Interviewer: The starting design is an 83-residue minibinder against an orphan protein from bacteria.

Target: MCQEDNMEYSPLLEVQDQTLIITQSTLSELKSFKGSDLFAELPGSVPNEKQLLTKTLESILDTLINGLLQNPSKFWVMETFLPELEIMEMQDTEAKEHFGDHLEIIMDILNIESSDGLLSYYL

Starting binder: SIPTAVANVLAELQIFIRYWEPKLNPEEKQILIDETEQLLSDMAEIVREAKPENEKESIAKLRRAFRSFAMRFKIKLAAHRAQ

Structure prediction before any mutation:
């Protein structure tokens, strides 16, 4: 029995691919988002949580900024989200809500209307 | 568009129910039913308030309503199972 292979299910199976239109404006918006005050709504009383959320989101943003021109695909974006969603699954409810909000901002920048259930599976 | 956003939420709901329903006993299915009714009510309100000038915001609200539904269901399910 494989590690974490609880079953033959992967929520990536539900993702329907879509070719994305990626321009320099798209990349500039992602860079601007990365440079903003990420998770500003979180209270300062839980600094380890904000740091984890920020680092997790920055990992996604760096991968997207560096790879979207070569991989203009919704499926590739959802694959990029997946390992970080697995990390976030173990966090508390408030962390999950805020992380999901930030992923949806990324989706808006990329004109992705739905994760086909990927976000709601983990968050 | 608003109709497209509604269709996307309903498609995600179908995926969610297909995954969870076989894993639930009757009391847990009632939790899923109750939360689904709340989601549909929330979506109906969002659609009623939608206007051309706030369409992007309304679409975002529809997506968030679904994520809130999914989270509330999972929280209530976990609480029920912890008893």
């Amino acid at each position: 029995m494989c590690q974490e292979d609880n079953m033959e299910y992967s929520p990536l199976l539900e993702v329907q691919d879509q070719t994305l239109i990626i321009t320099q404006s798209t990349l500039s918006e992602l860079k601007s988002f990365k440079g903003s005050d990420l998770f500003a709504e979180l209270p300062g009383s839980v600094p380890n949580e904000k740091q984890l959320l920020t680092k997790t989101l920055e990992s996604i943003l760096d991968t997207l900024i560096n790879g979207l021109l070569q991989n203009p695909s919704k499926f590739w974006v959802m694959e990029t989200f997946l390992p970080e969603l697995e990390i976030m699954e173990m966090q508390d409810t408030e962390a999950k809500e805020h992380f999901g909000d930030h992923l949806e901002i990324i989706m808006d920048i990329l004109n992705i209307e739905s994760s086909d259930g990927l976000l709601s599976y983990y968050l | 568009s608003i109709p497209t956003a509604v269709a996307n939420v309903l498609a995600e709901l179908q995926i969610f129910i297909r995954y969870w329903e076989p894993k639930l006993n009757p009391e847990e299915k009632q939790i899923l039913i109750d939360e689904t009714e709340q989601l549909l009510s929330d979506m109906a309100e969002i659609v009623r308030e939608a206007k051309p000038e706030n369409e992007k915001e309304s679409i975002a609200k529809l997506r968030r309503a679904f994520r809130s539904f999914a989270m509330r269901f999972k929280i209530k399910l976990a609480a029920h199972r912890a008893q």

How does it sit?

Designer: It presents helices 1 and 3. Helix 1 runs past the target's Tyr9, Glu14, Tyr121 and the loop from Ser114 to Gly117. Helix 3 faces the target's acidic Asp101, Glu104 and Asp108, and also reaches Ser120. These structures, and every change in binding, are predictions rather than measurements.

Interviewer: The first mutant is Ile17Val, at a helix 1 position with no steady target contact. Is it worth making?

Designer: Probably, yes. A gain in binding is predicted. Valine is one carbon smaller and also stays clear of the target, so the contacts don't explain the gain. This mutant becomes the reference, the best design so far, on which further swaps are made and judged.

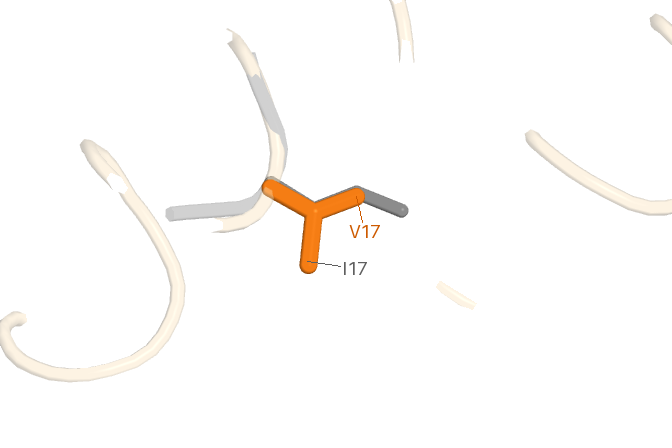
Ile17Val is shown with the old side chain gray and the new one orange; target residues, blue in close-ups, are too distant to appear here. Here and below, any dashes link polar atoms that lie close in one sampled model; only those that persist from model to model count as bonds in the text.

Interviewer: Phe66, on binder helix 3, rests against the target's Ser120. Is Phe66Met affinity-enhancing, affinity-reducing or neutral?

Designer: Affinity-enhancing, by prediction, so it joins the reference. Met66 only grazes Ser120, but the neighbouring binder Arg67 now lies against the target's Leu119. Replacing a rigid ring with a flexible chain may let the helix settle more comfortably.

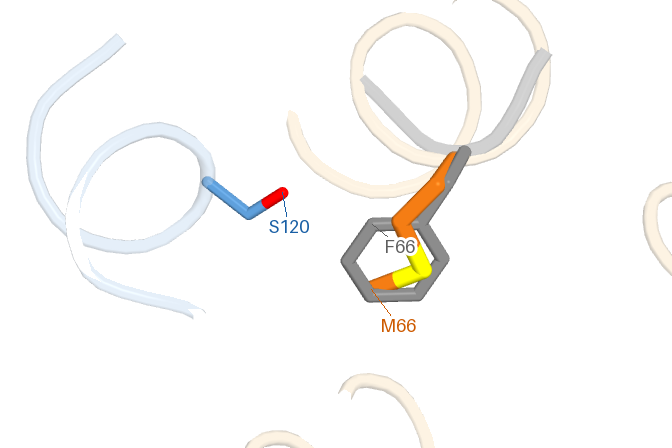
Phe66Met is shown beside the target's Ser120.

Interviewer: Besides touching the target's Leu119 and Gly100, Arg67 forms salt bridges with Asp101 and Glu104 and a hydrogen bond to the Glu97 backbone. Does Arg67Ile make the binder stick better?

Designer: No, predicted binding is far worse. Ile67 meets the target's Glu41 instead, suggesting a shifted pose. Binder Arg63 also loses its bond to the target's Glu113 backbone, and binder Met71 leaves the target's Thr93. A short hydrocarbon presumably cannot replace arginine's polar network on this acidic surface. Arg67 stays.

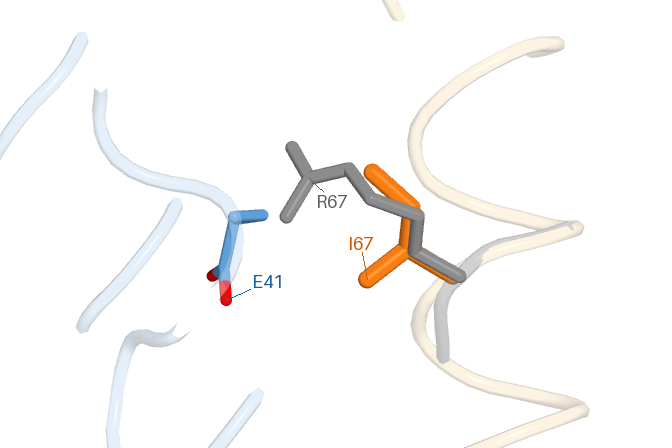
Arg67Ile is shown with the target's Glu41, the old binder overlaid on the new pose.

Interviewer: One turn away, binder Arg63 leans on the target's Glu104, pairs with Asp108 and bonds to the Glu113 backbone. Would Arg63Glu disrupt binding?

Designer: Yes, severe disruption is predicted, and the swap is dropped. The mutant has no reliable placement, so its contacts are unknown. Most likely the new negative charge is repelled by the target's nearby carboxylates.

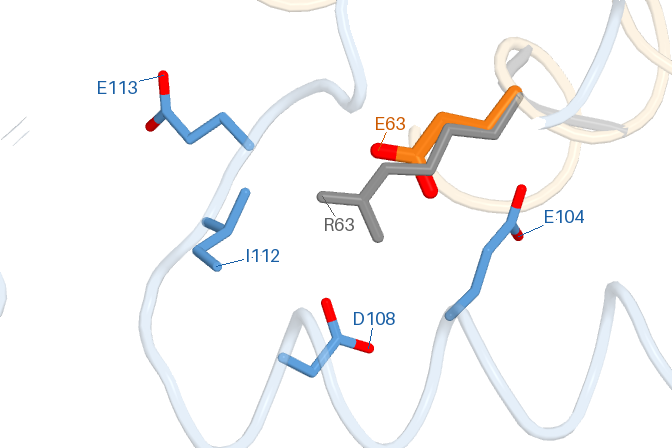
Arg63Glu is overlaid on the reference pose beside the target's Glu104, Asp108, Ile112 and Glu113.

Interviewer: Consider Ala11Asn/Arg18Lys/Gln38Glu/Glu55Ile. Of the old residues, only Arg18 on helix 1 has a steady contact, a salt bridge to the target's Glu14. Worth it?

Designer: Probably, since binding is predicted to improve, and all four enter the reference. Lys18 keeps the positive charge and the bridge, while Asn11 brushes the target's Asp116. Glu38 on helix 2 and Ile55 on helix 3 stay off the interface. No single swap can be credited.

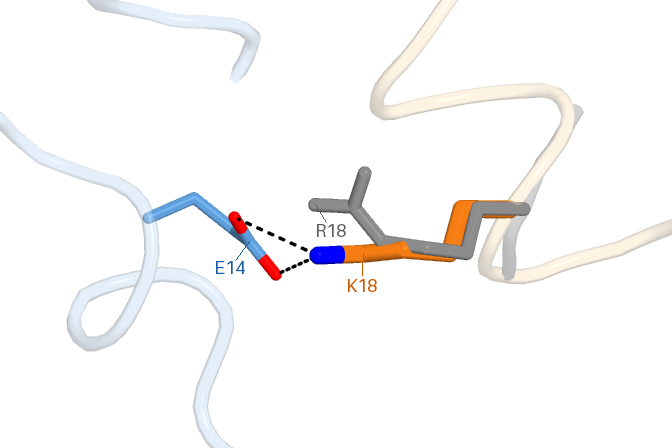
Arg18Lys is shown with the target's Glu14.

Interviewer: How would you classify Lys18Arg/Thr36Ile/Ser41Glu/Ile55Val? Lys18 pairs with the target's Glu14, while Ile55 and the helix 2 residues Thr36 and Ser41 have no lasting contact.

Designer: Neutral in predicted affinity, so the reference stands. Arg18 makes the same bridge, and the other three remain out of contact. Either positive side chain seems able to partner Glu14.

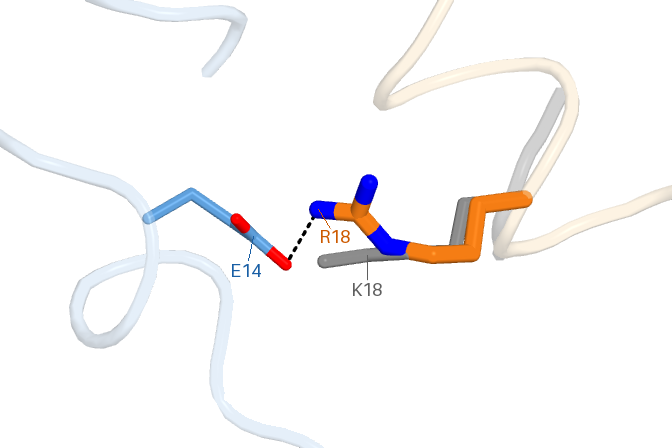
Lys18Arg is shown with the target's Glu14.

Interviewer: Arg64 on binder helix 3 bridges to the target's Asp101. Does Arg64Pro give a tighter hold?

Designer: No, modelled binding is worse, and Arg64 is kept. Pro64 loses the bridge and just skims the target's Glu104. New hydrogen bonds, from binder Asn8 to target Glu113 and from binder Arg63 to the target's Ile112 backbone, don't compensate. Proline also lacks the backbone hydrogen that helices use, so both lost charge and helix strain could contribute.

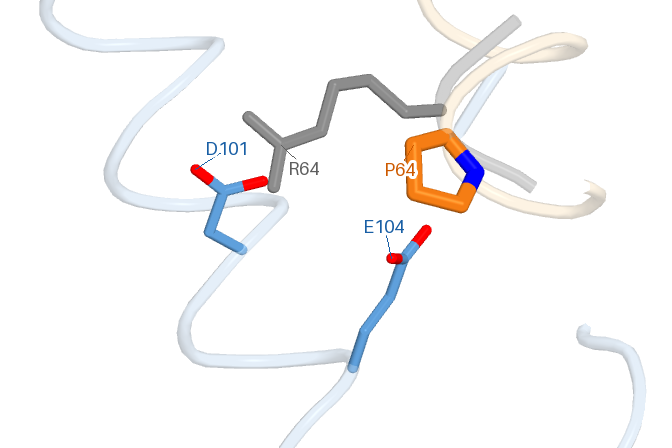
Arg64Pro is shown with the target's Asp101 and Glu104.

Interviewer: Trp20 on binder helix 1 has no consistent partner on the target. Would Trp20Tyr disturb binding?

Designer: No, computed binding looks undisturbed. Tyrosine finds no partner either, which may be why the smaller ring matters little. The reference retains Trp20.

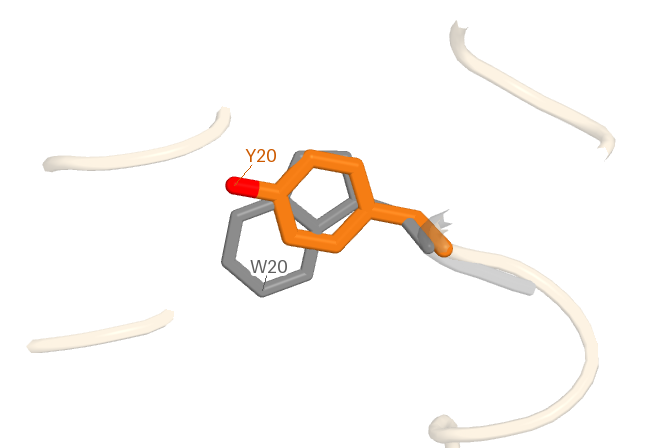
Trp20Tyr is shown with no target residue near enough to draw.

Interviewer: Asn11Pro/Val17Ile/Tyr19Arg/Trp20Tyr lies entirely in helix 1. Tyr19 nestles against the target's Tyr9 and Tyr121, hydrogen-bonding to the latter. Asn11 grazes the target's Asp116, and the other two lack steady contacts. Is the set worthwhile?

Designer: Probably not; binding is predicted to fall sharply, so none is kept. Arg19 still touches both tyrosines but loses the hydrogen bond, and Pro11 is out of contact, though binder Asn8 gains a bond to the target's Glu113. Losing the phenol ring, putting proline in a helix and undoing Ile17Val are all plausible costs that this mutant cannot separate.

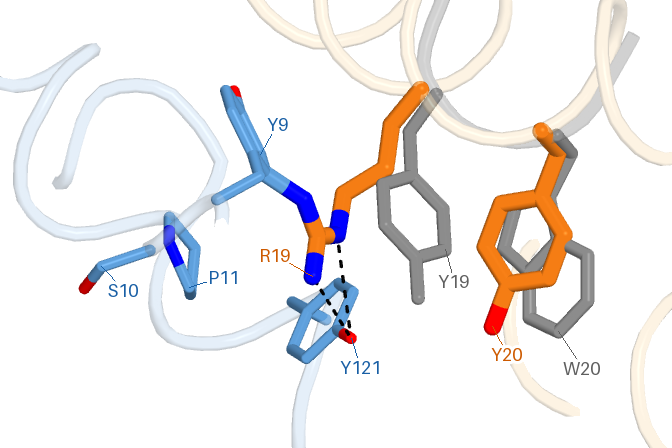
Tyr19Arg and Trp20Tyr are shown with the target's Tyr9, Ser10, Pro11 and Tyr121.

Interviewer: Lys74 on binder helix 3 hydrogen-bonds to the target's backbone at Ser120 and Tyr121. Is Lys74Met enhancing, reducing or neutral?

Designer: Strongly affinity-reducing in the prediction, with no dependable pose. Methionine has a similar shape but no amino group to donate hydrogen bonds. Lysine probably anchors the backbone carbonyls at the end of that short target helix, and it stays.

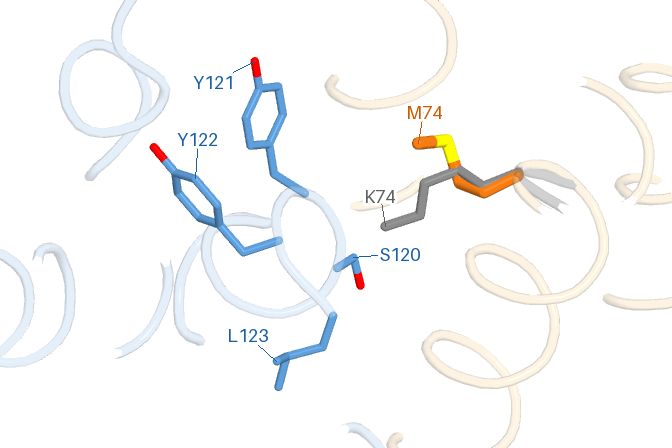
Lys74Met is overlaid on the reference pose beside the target's Ser120, Tyr121, Tyr122 and Leu123.

Interviewer: Glu12 on binder helix 1 hydrogen-bonds to the target's Ser114 and sits against Asp116 and Gly117. Does Glu12Gln improve the grip?

Designer: No, it is expected to bind far worse, so Glu12 remains. Gln12 keeps the same contacts, which leaves the loss unexplained. One possibility is that a charged carboxylate accepts hydrogen bonds from this loop better than a neutral amide does.

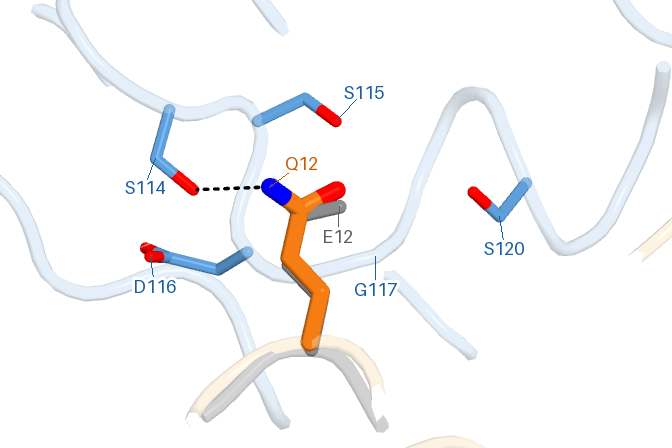
Glu12Gln is shown with the target's Ser114, Ser115, Asp116, Gly117 and Ser120.

Interviewer: Would Asn8Gly/Glu12Arg/Ile15Leu/Arg63Glu disrupt binding? Asn8 and Glu12 meet the target's Ser114 loop, Ile15 touches its Glu14 and Asp116, and Arg63 its Glu104 and Asp108.

Designer: Yes, a large loss is predicted, and the reference is unchanged. The binder cannot be placed with confidence. Arg63Glu was very damaging alone and may suffice here. Reversing the charge at position 12 or loosening helix 1 with glycine could add to it, while leucine's effect is unknown.

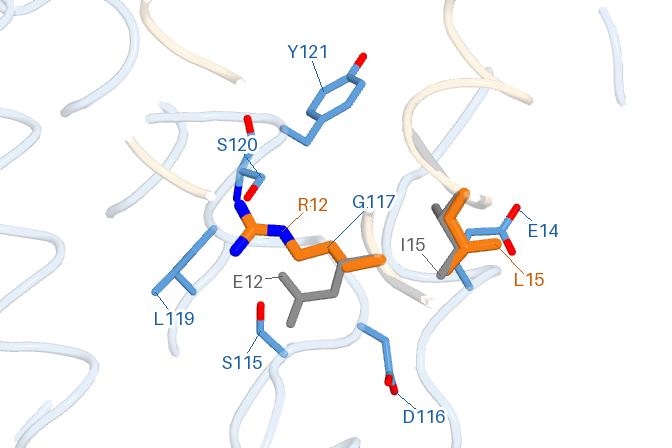
Glu12Arg and Ile15Leu are overlaid on the reference pose near target residues including Glu14, Asp116, Gly117 and Tyr121.

Interviewer: What about Ile15Asp alone, where the helix 1 isoleucine lies against the target's Glu14 and Asp116? Worth it?

Designer: Probably not; predicted binding drops steeply, and Ile15 stays. No trustworthy pose emerges. Aspartate would remove packing surface and put a negative charge beside two acidic residues, a likely source of repulsion.

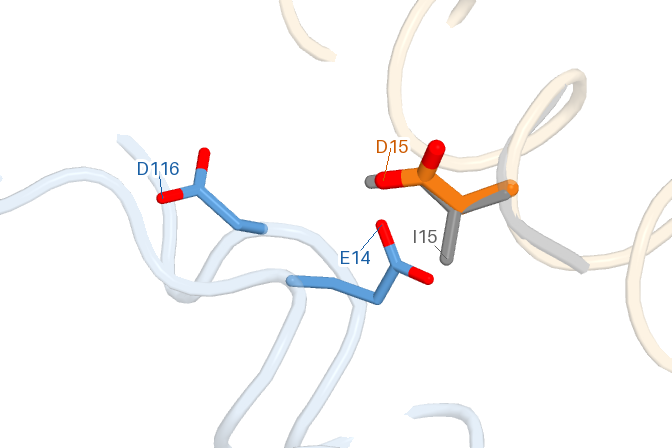
Ile15Asp is overlaid on the reference pose beside the target's Glu14 and Asp116.

Interviewer: Leu40 on binder helix 2 makes no steady target contact. Which class does Leu40Phe fall into?

Designer: Neutral for computed affinity, and it isn't carried forward. Phe40 is also away from the interface, and the binder appears to accommodate the larger hydrophobic group.

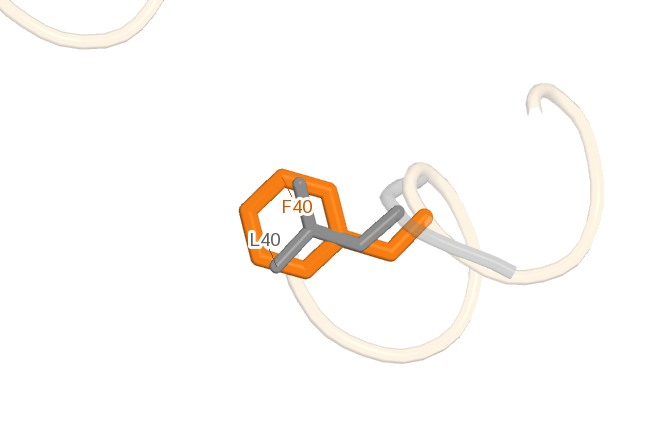
Leu40Phe is shown with no target residue near enough to draw.

Interviewer: Does Thr4Arg/Asn8His/Tyr19Trp/Met66Leu stick better? Thr4 and Met66 lightly touch the target's Glu113 and Ser120 respectively, Asn8 rests on its Ser114, and Tyr19 engages its Tyr9 and Tyr121.

Designer: No, it is predicted to bind much worse and is set aside. Arg4 gains a salt bridge to Glu113, His8 touches Glu113 and Ser114, and Leu66 still grazes Ser120. But Trp19 meets both tyrosines without the hydrogen bond, and binder Arg67 leaves the target's Leu119. Those losses may outweigh the additions, although no one swap can be blamed.

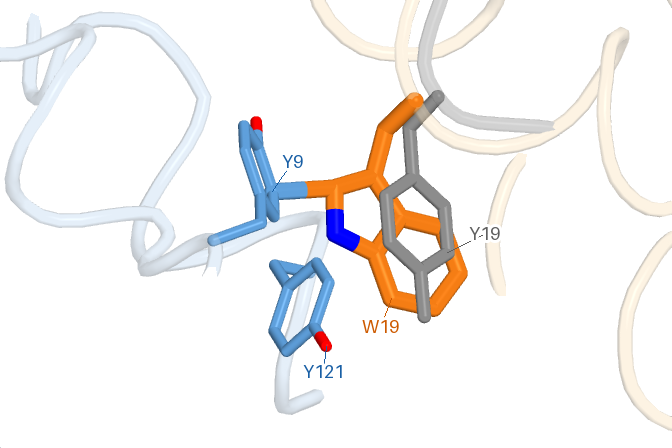
Tyr19Trp is shown with the target's Tyr9 and Tyr121.

Interviewer: In the reference, Arg63 lies against the target's Glu104 and bridges to Asp108. Would Arg63Asn disrupt binding?

Designer: No, predicted binding is about the same, and the reference keeps arginine. Asn63 loses the bridge and scarcely reaches Glu104. The bridge therefore seems dispensable, which suggests that Arg63Glu suffers mainly from adding a negative charge.

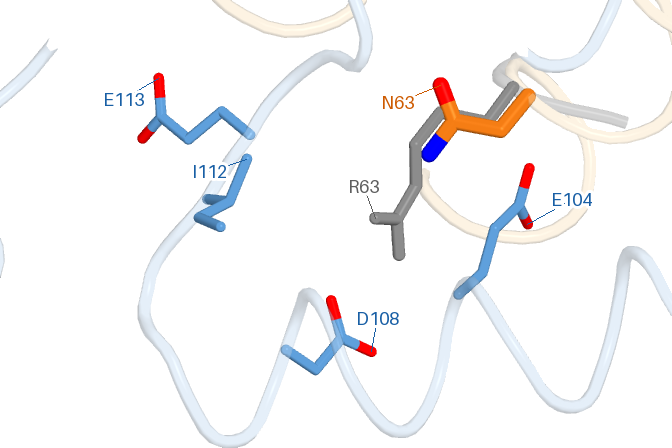
Arg63Asn is shown with the target's Glu104, Asp108, Ile112 and Glu113.

Interviewer: Which design comes out best overall?

Designer: The one carrying Ala11Asn/Ile17Val/Arg18Lys/Gln38Glu/Glu55Ile/Phe66Met. It is predicted to bind far better than the start, with a confidently modelled interface.

Final binder: SIPTAVANVLNELQIFVKYWEPKLNPEEKQILIDETEELLSDMAEIVREAKPENIKESIAKLRRAMRSFAMRFKIKLAAHRAQ

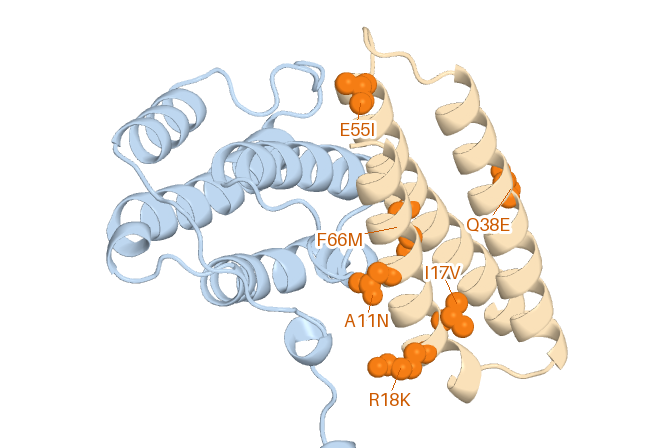
The final complex is shown with the target pale blue, the binder pale orange and the side chains that differ from the start as orange spheres.

Interviewer: So what does this target want from a binder?

Designer: On helix 3, the predictions favor positive hydrogen-bond donors: Arg67 for the target's Asp101 and Glu104, and Lys74 for its backbone at Ser120 and Tyr121. Arg64 is favored too, though only compared with proline. Binder position 63 accepts arginine or neutral asparagine, and methionine beats phenylalanine at 66. Binder Ala70 and Met71 supply packing, but no mutant probes them.

On helix 1, they favor Glu12 at the target's Ser114 loop, hydrophobic Ile15 against its Glu14 and Asp116, and valine at 17, outside the interface. Lysine or arginine at 18 pairs with Glu14. Tyr19 appears to suit the target's two tyrosines, although that evidence comes only from combined swaps.

They argue against acidic residues at binder positions 15 and 63, hydrophobic replacements at 67 and 74, removing the charge at 12, and probably proline within either contacting helix.